Client: The target is a bacterial CarD family transcriptional regulator.

Target sequence: MYKIGNTVVYPSHGLGIIESIEEKNLMGTKQKFYILKIMEKGTRIMIPCDNAEKVGLREVIPSNDVRKVVKVLKEKPKTILPNWNKRYRESVEKIKSGSIYEVAAVFRNLSLLSKDKKLSFGEKKMLCETKHLISSEISRAKGITEQQAEKILDTALK

Starting binder: QSEEELEALVEELFKKLLDELGSVPNPGLSVRIIERNGAVVIIVDDKDGDDDVDEIFDLALEVLDEYAESQ

Co-folded model of the target and the binder:
Amino acid sequence: MYKIGNTVVYPSHGLGIIESIEEKNLMGTKQKFYILKIMEKGTRIMIPCDNAEKVGLREVIPSNDVRKVVKVLKEKPKTILPNWNKRYRESVEKIKSGSIYEVAAVFRNLSLLSKDKKLSFGEKKMLCETKHLISSEISRAKGITEQQAEKILDTALK
Amino acid sequence: QSEEELEALVEELFKKLLDELGSVPNPGLSVRIIERNGAVVIIVDDKDGDDDVDEIFDLALEVLDEYAESQ
Repeated sequence: MYKIGNTVVYPSHGLGIIESIEEKNLMGTKQKFYILKIMEKGTRIMIPCDNAEKVGLREVIPSNDVRKVVKVLKEKPKTILPNWNKRYRESVEKIKSGSIYEVAAVFRNLSLLSKDKKLSFGEKKMLCETKHLISSEISRAKGITEQQAEKILDTALK
Repeated sequence: QSEEELEALVEELFKKLLDELGSVPNPGLSVRIIERNGAVVIIVDDKDGDDDVDEIFDLALEVLDEYAESQ
């Protein structure tokens, strides 16, 4: 159970802070809810405490797990995706999964693709979004700046 | 069953919220009341980061409280 002031990660939205825990009667029962505020945007989110992990709420990865993110970035994808629309939808689902490793794989694939081809508008947006999601979490996990985290990503993709 | 009850709840809350706000929110403002894996989630976001997120979010919570009291 998270506490007020805890930093957490919410799928697609990134780092948030637990601002309060509120109790409400809903469907005949008293339920507790986390009230989150996303750090870089003013987004506010209400999530049931009992279902928090089912909706994808999680802790920031441990500092030691950053190496696992780097490992994903260094893996070479063996994909010739014949259908752009299917590739795009799969990437969206990976970002929504809440797994930083799935997000890292999307970022890696788009980064590699951008070296050979022009990205579509949606793909450029997704590249920026995935880079930011990964960089901000690594920055928090290691206690480094986001610029330093971005350098880790750039080095891994070389 | 409980999934159907959650869907009905989500739909009713959204209608009540729209009634309190008028017909359509600001284009940069996004309000989502959704069912996700057996849970009700409320997300209020402002694309432009301007002003009303906290107020609209508090209104959505108020609507939820009023619904709960009517049970």

Consultant: Every structure and binding effect here is a computed prediction, not a measurement.

Client: What happens if the binder takes asparagine 37 to alanine and alanine 39 to leucine?

Consultant: That mutant is predicted to bind far worse. Originally, loop residue Asn37 rests against the target's Lys54 and hydrogen-bonds to its backbone, while Ala39, in strand 3, meets the target's Pro48 and Asn51. No reliable complex emerges afterward, so a lost bond and crowding are only possibilities.

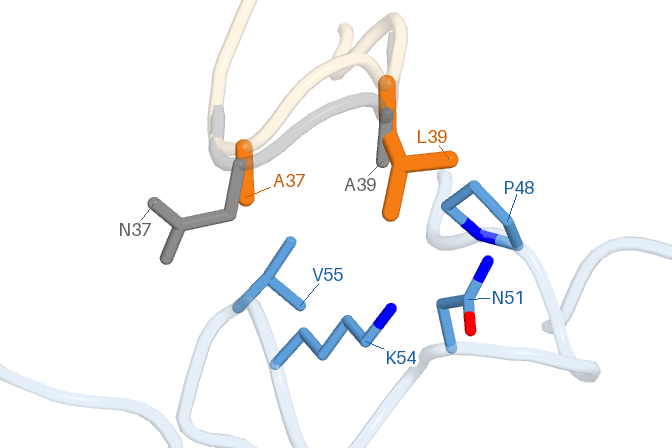
Positions 37 and 39 near target Pro48, Asn51, Lys54 and Val55, with old side chains gray, new ones orange and target residues blue. The close-ups each come from a single predicted structure, whose polar contacts are dashed; a bond that most other predictions lack is treated as absent in the text.

Client: And valine 44 to glutamine, in strand 3?

Consultant: Predicted affinity is higher, making this the baseline. Either residue pairs backbone to backbone with the target's Arg44, so the local contact doesn't explain it. Elsewhere, binder Val41 reaches target Val55, and binder Asp46 gains a backbone bond with target Gly42, though some contacts with target Met27 and Tyr10 disappear.

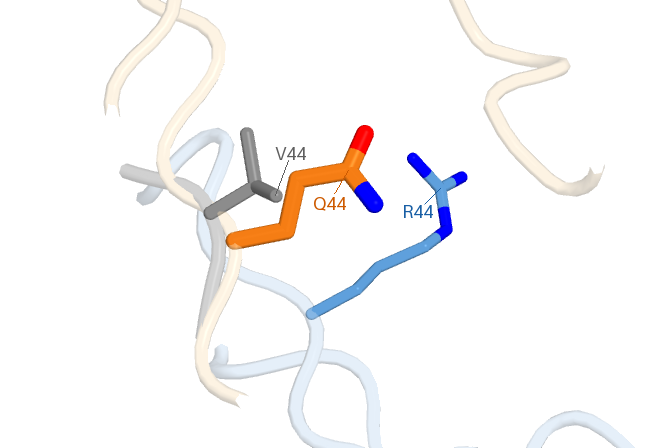
Valine 44 to glutamine beside target Arg44.

Client: What about alanine 39 to leucine with leucine 61 to tyrosine?

Consultant: The pair is predicted to be very damaging. In the baseline, Ala39 touches target Asn51, and Leu61, in helix 2, lies against target Lys24, Leu26 and Met46. The mutant has no dependable pose. Both mutants containing Leu39 fare badly, but neither isolates it.

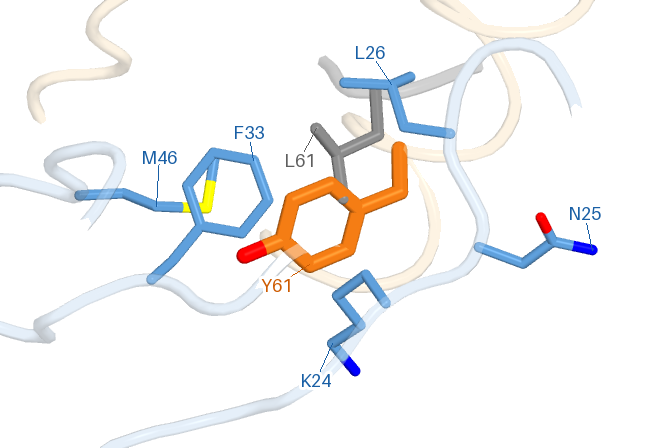
Leucine 61 to tyrosine near target Lys24, Leu26 and Met46.

Client: Aspartate 45 to threonine, plus aspartate 65 to asparagine?

Consultant: This is predicted to be highly advantageous and becomes the baseline. Thr45, in strand 3, keeps the hydrogen bond to target Thr43. In helix 2, Asp65 bonds to the backbone of target Met27; Asn65 adds a bond to target Asn25's backbone and contact with target Leu26, which binder Leu61 leaves. An amide can donate as well as accept hydrogen bonds, which may suit exposed backbone, but the two replacements share the credit.

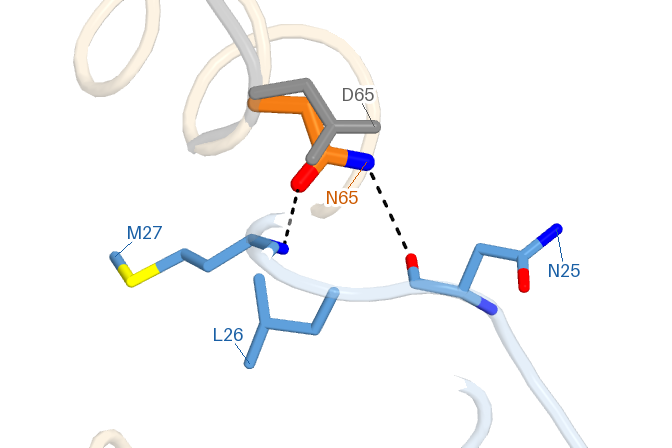
Aspartate 65 to asparagine beside target Asn25, Leu26 and Met27.

Client: How does valine 41 to isoleucine fare?

Consultant: Predicted affinity falls sharply. This strand 3 residue keeps its contact with target Val55 and now reaches target Tyr10 too. The extra carbon may crowd a snug site.

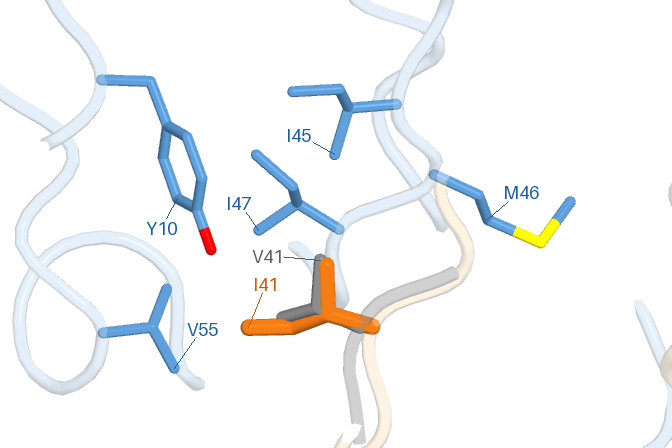
Valine 41 to isoleucine near target Tyr10 and Val55.

Client: Suppose we take glutamine 44 back to valine?

Consultant: The reversal is predicted to be helpful, and the baseline adopts it. The backbone bond with target Arg44 is unchanged. Valine generally suits strands, yet glutamine is favored in the earlier setting, so the preference may depend on positions 45 and 65. The contacts don't settle it.

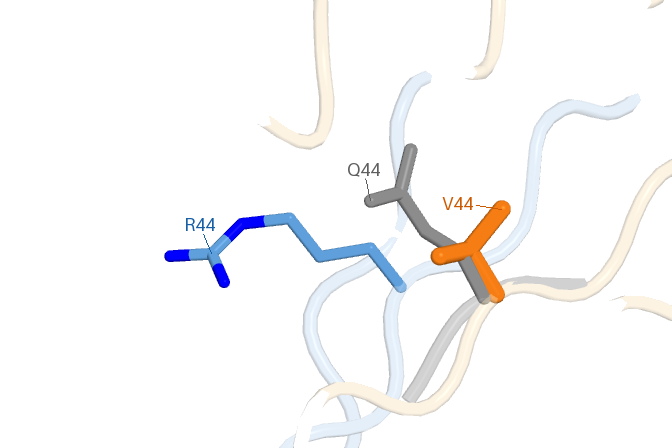
Glutamine 44 to valine beside target Arg44.

Client: Then valine 44 to tyrosine?

Consultant: It is predicted to be very harmful. The backbone still pairs with target Arg44, leaving no evident cause at the interface. Perhaps the large ring fits poorly within the binder.

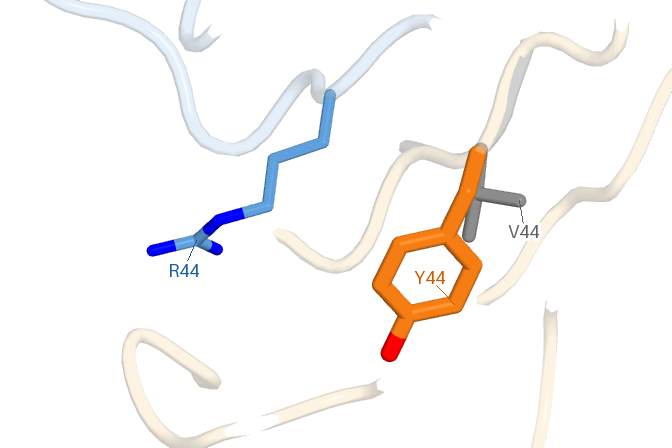
Valine 44 to tyrosine beside target Arg44.

Client: What of aspartate 54 to glutamate and aspartate 58 to glutamate, in helix 2?

Consultant: Together they are predicted to bind worse. Position 54 remains near the like charge of target Glu22, while position 58 keeps its salt bridge to target Lys24 and now also leans on it. Lengthening the acids leaves the likely repulsion in place, but the decline has no clear cause.

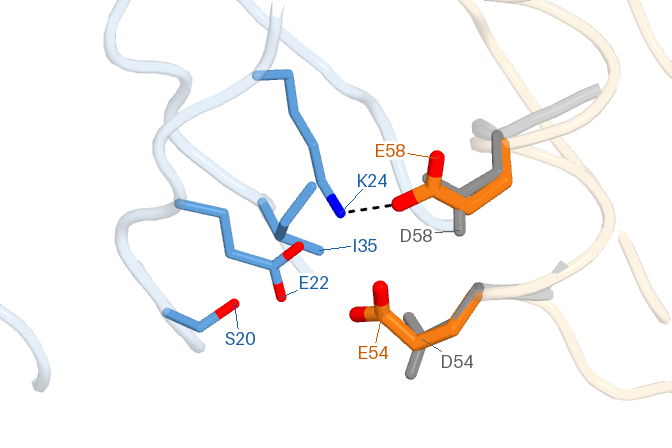
Glutamate replacements at 54 and 58 near target Glu22 and Lys24.

Client: Valine 41 to threonine with isoleucine 43 to glutamate?

Consultant: Predicted affinity is lower. Both strand 3 positions keep their partners, target Val55 and Ile45 respectively. Thr41 adds a hydrogen bond to target Tyr10 and contact with target Ile47, and Glu43 bonds to target His13, while binder Arg36 loses its bond to target Lys96's backbone. The new bonds may not repay the cost of placing polar groups against a greasy surface.

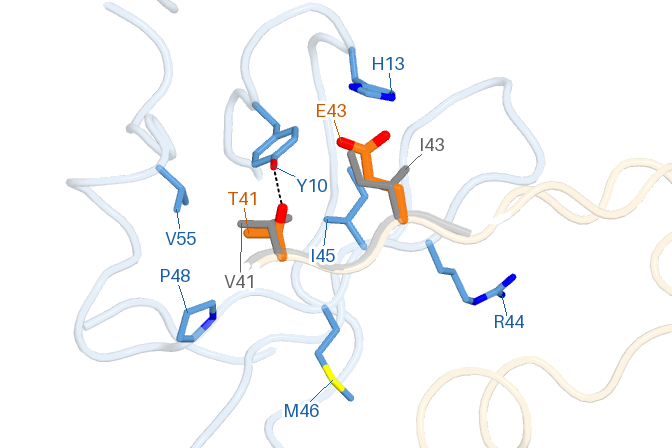
Threonine at 41 and glutamate at 43 near target Tyr10, His13, Ile45 and Val55.

Client: And leucine 13 to valine, in helix 1?

Consultant: That is predicted to be harmful. Neither residue touches the target consistently, so any explanation is indirect. Valine is smaller and less suited to helices, and might unsettle the binder's fold.

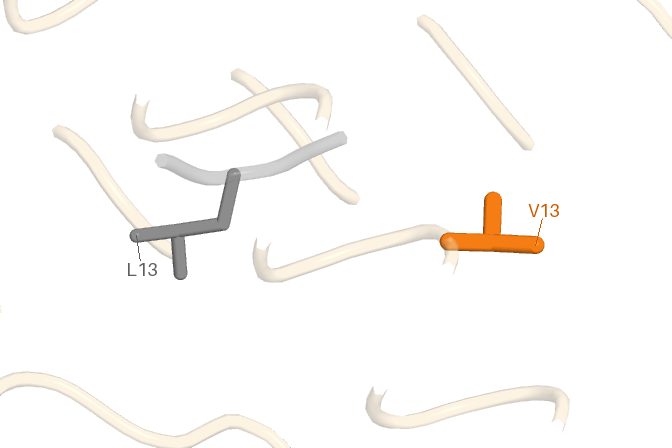
Leucine 13 to valine, with the old binder overlaid on the new pose and no target residue close enough to draw.

Client: Consider phenylalanine 57 to leucine and leucine 61 to glutamine.

Consultant: This helix 2 mutant is predicted to bind much worse. Phe57 spans target Ile35, Arg44, Ile45 and Met46, whereas leucine reaches only Ile35 and Met46. Position 61 trades packing against target Lys24 and Met46 for a bond to target Asn25's backbone. Binder Asn65 also loses its hold on target Asn25 and Leu26. Thinner hydrophobic coverage is a plausible cause.

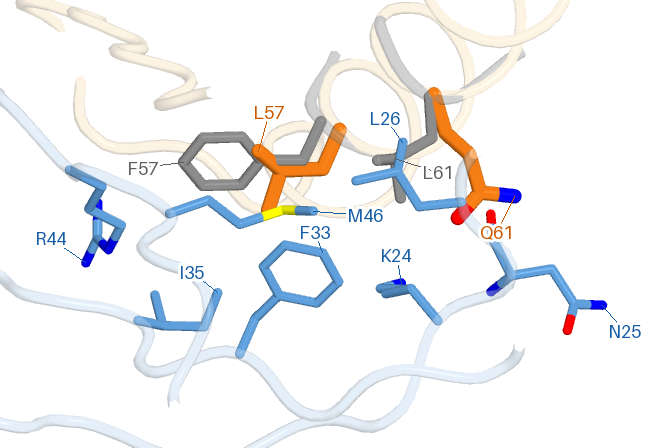
Leucine at 57 and glutamine at 61 near target Lys24, Asn25, Ile35, Arg44 and Met46.

Client: What does valine 44 to asparagine do?

Consultant: Predicted affinity drops steeply, although the backbone bond to target Arg44 survives. Asparagine is a poor strand former, which could matter here. Since all four residues seen at this position make that bond, it cannot explain their differences.

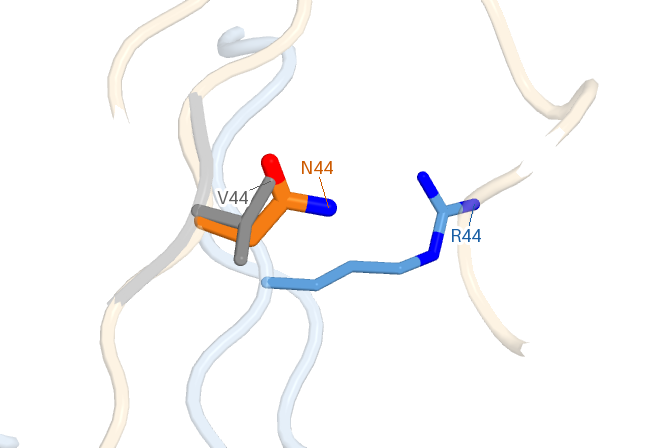
Valine 44 to asparagine beside target Arg44.

Client: And leucine 61 to glutamine alone?

Consultant: By itself it is predicted to be very damaging. Glutamine bonds to target Asn25's backbone and touches target Asn25 and Leu26, but gives up leucine's contacts with target Lys24 and Met46. Methionine and the carbon stem of lysine apparently prefer a nonpolar neighbor.

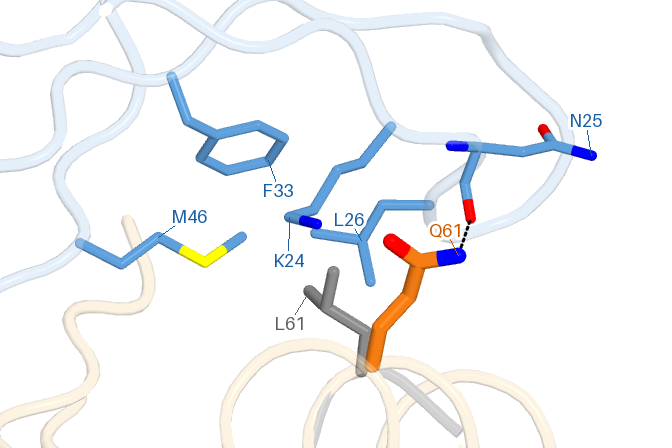
Leucine 61 to glutamine near target Lys24, Asn25, Leu26 and Met46.

Client: Arginine 32 to asparagine with arginine 36 to phenylalanine, in strand 2?

Consultant: The combination is predicted to bind far worse. Arg32 only grazes target His13, and asparagine has no lasting partner. Phe36 keeps Arg36's contact with target Val55, but its ring cannot hydrogen-bond to target Lys96's backbone. That loss may matter, though the replacements aren't separated.

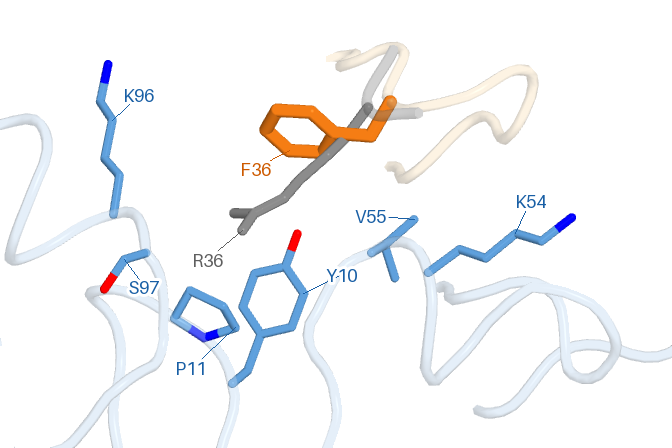
Arginine 36 to phenylalanine near target Val55 and Lys96.

Client: How about glutamine 1 to methionine?

Consultant: It is predicted to be harmless, with affinity about unchanged, and the baseline stays. Gln1 merely brushes target Glu93, and methionine makes no persistent contact, so this terminus seems to contribute little.

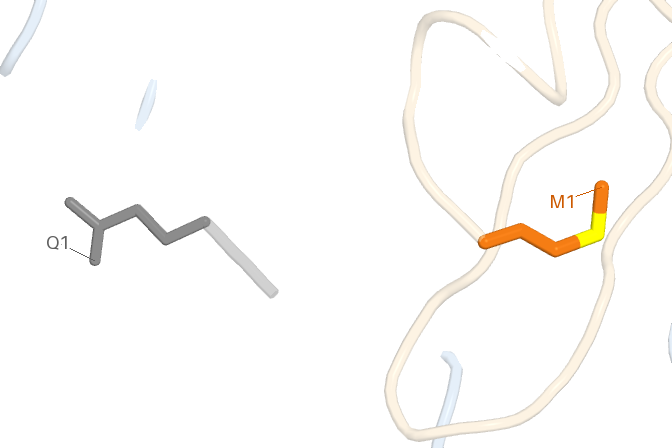
Glutamine 1 to methionine, with the old binder overlaid on the new pose and no target residue near enough to show.

Client: And phenylalanine 57 to leucine alone?

Consultant: Predicted affinity is much lower. Leucine keeps target Ile35 and Met46 but loses target Arg44 and Ile45, and binder Asn65 slips off target Leu26. Being hydrophobic seems insufficient; the patch appears to need the ring's breadth.

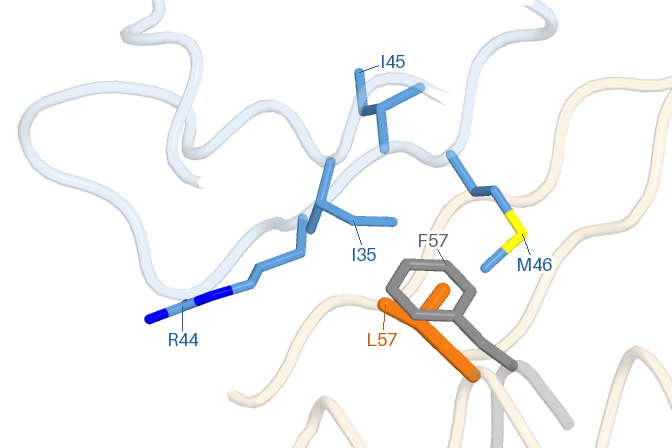
Phenylalanine 57 to leucine near target Ile35, Arg44, Ile45 and Met46.

Client: Which design is best overall?

Consultant: The one differing from the start only by aspartate 45 to threonine and aspartate 65 to asparagine. It is predicted to bind far better, with a confidently modelled interface.

Final binder: QSEEELEALVEELFKKLLDELGSVPNPGLSVRIIERNGAVVIIVTDKDGDDDVDEIFDLALEVLNEYAESQ

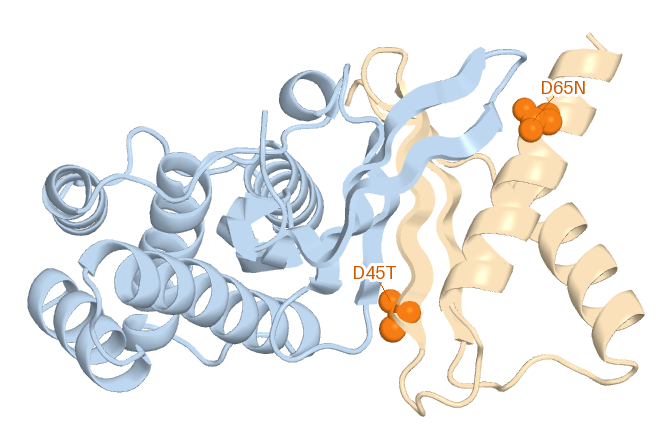
The final complex, with the target pale blue, the binder pale orange and side chains that differ from the start as orange spheres.

Client: So what does this target want from a binder?

Consultant: The predictions favor a strand paired with the target's backbone, binder Ile42, Val44 and Asp46 meeting target Met46, Arg44 and Gly42. Beside it, they favor a helix placing aromatic Phe57 and nonpolar Leu61 around target Met46, and valine at binder position 41 against target Val55.

Around that core, they favor neutral polar Thr45 and Asn65 as a pair, bonding to target Thr43 and the backbone of target Asn25 and Met27. Binder Arg36 and Asn37, which bond to the backbone of target Lys96 and Lys54, look worth keeping, as do small Ala39 and nonpolar Ile43, though none is changed alone.

They disfavor leucine at binder position 57, glutamine at 61, isoleucine at 41, tyrosine or asparagine at 44, valine at 13, and lengthening both acids at 54 and 58. Above all, they disfavor trading well-fitted hydrophobic packing for extra hydrogen bonds.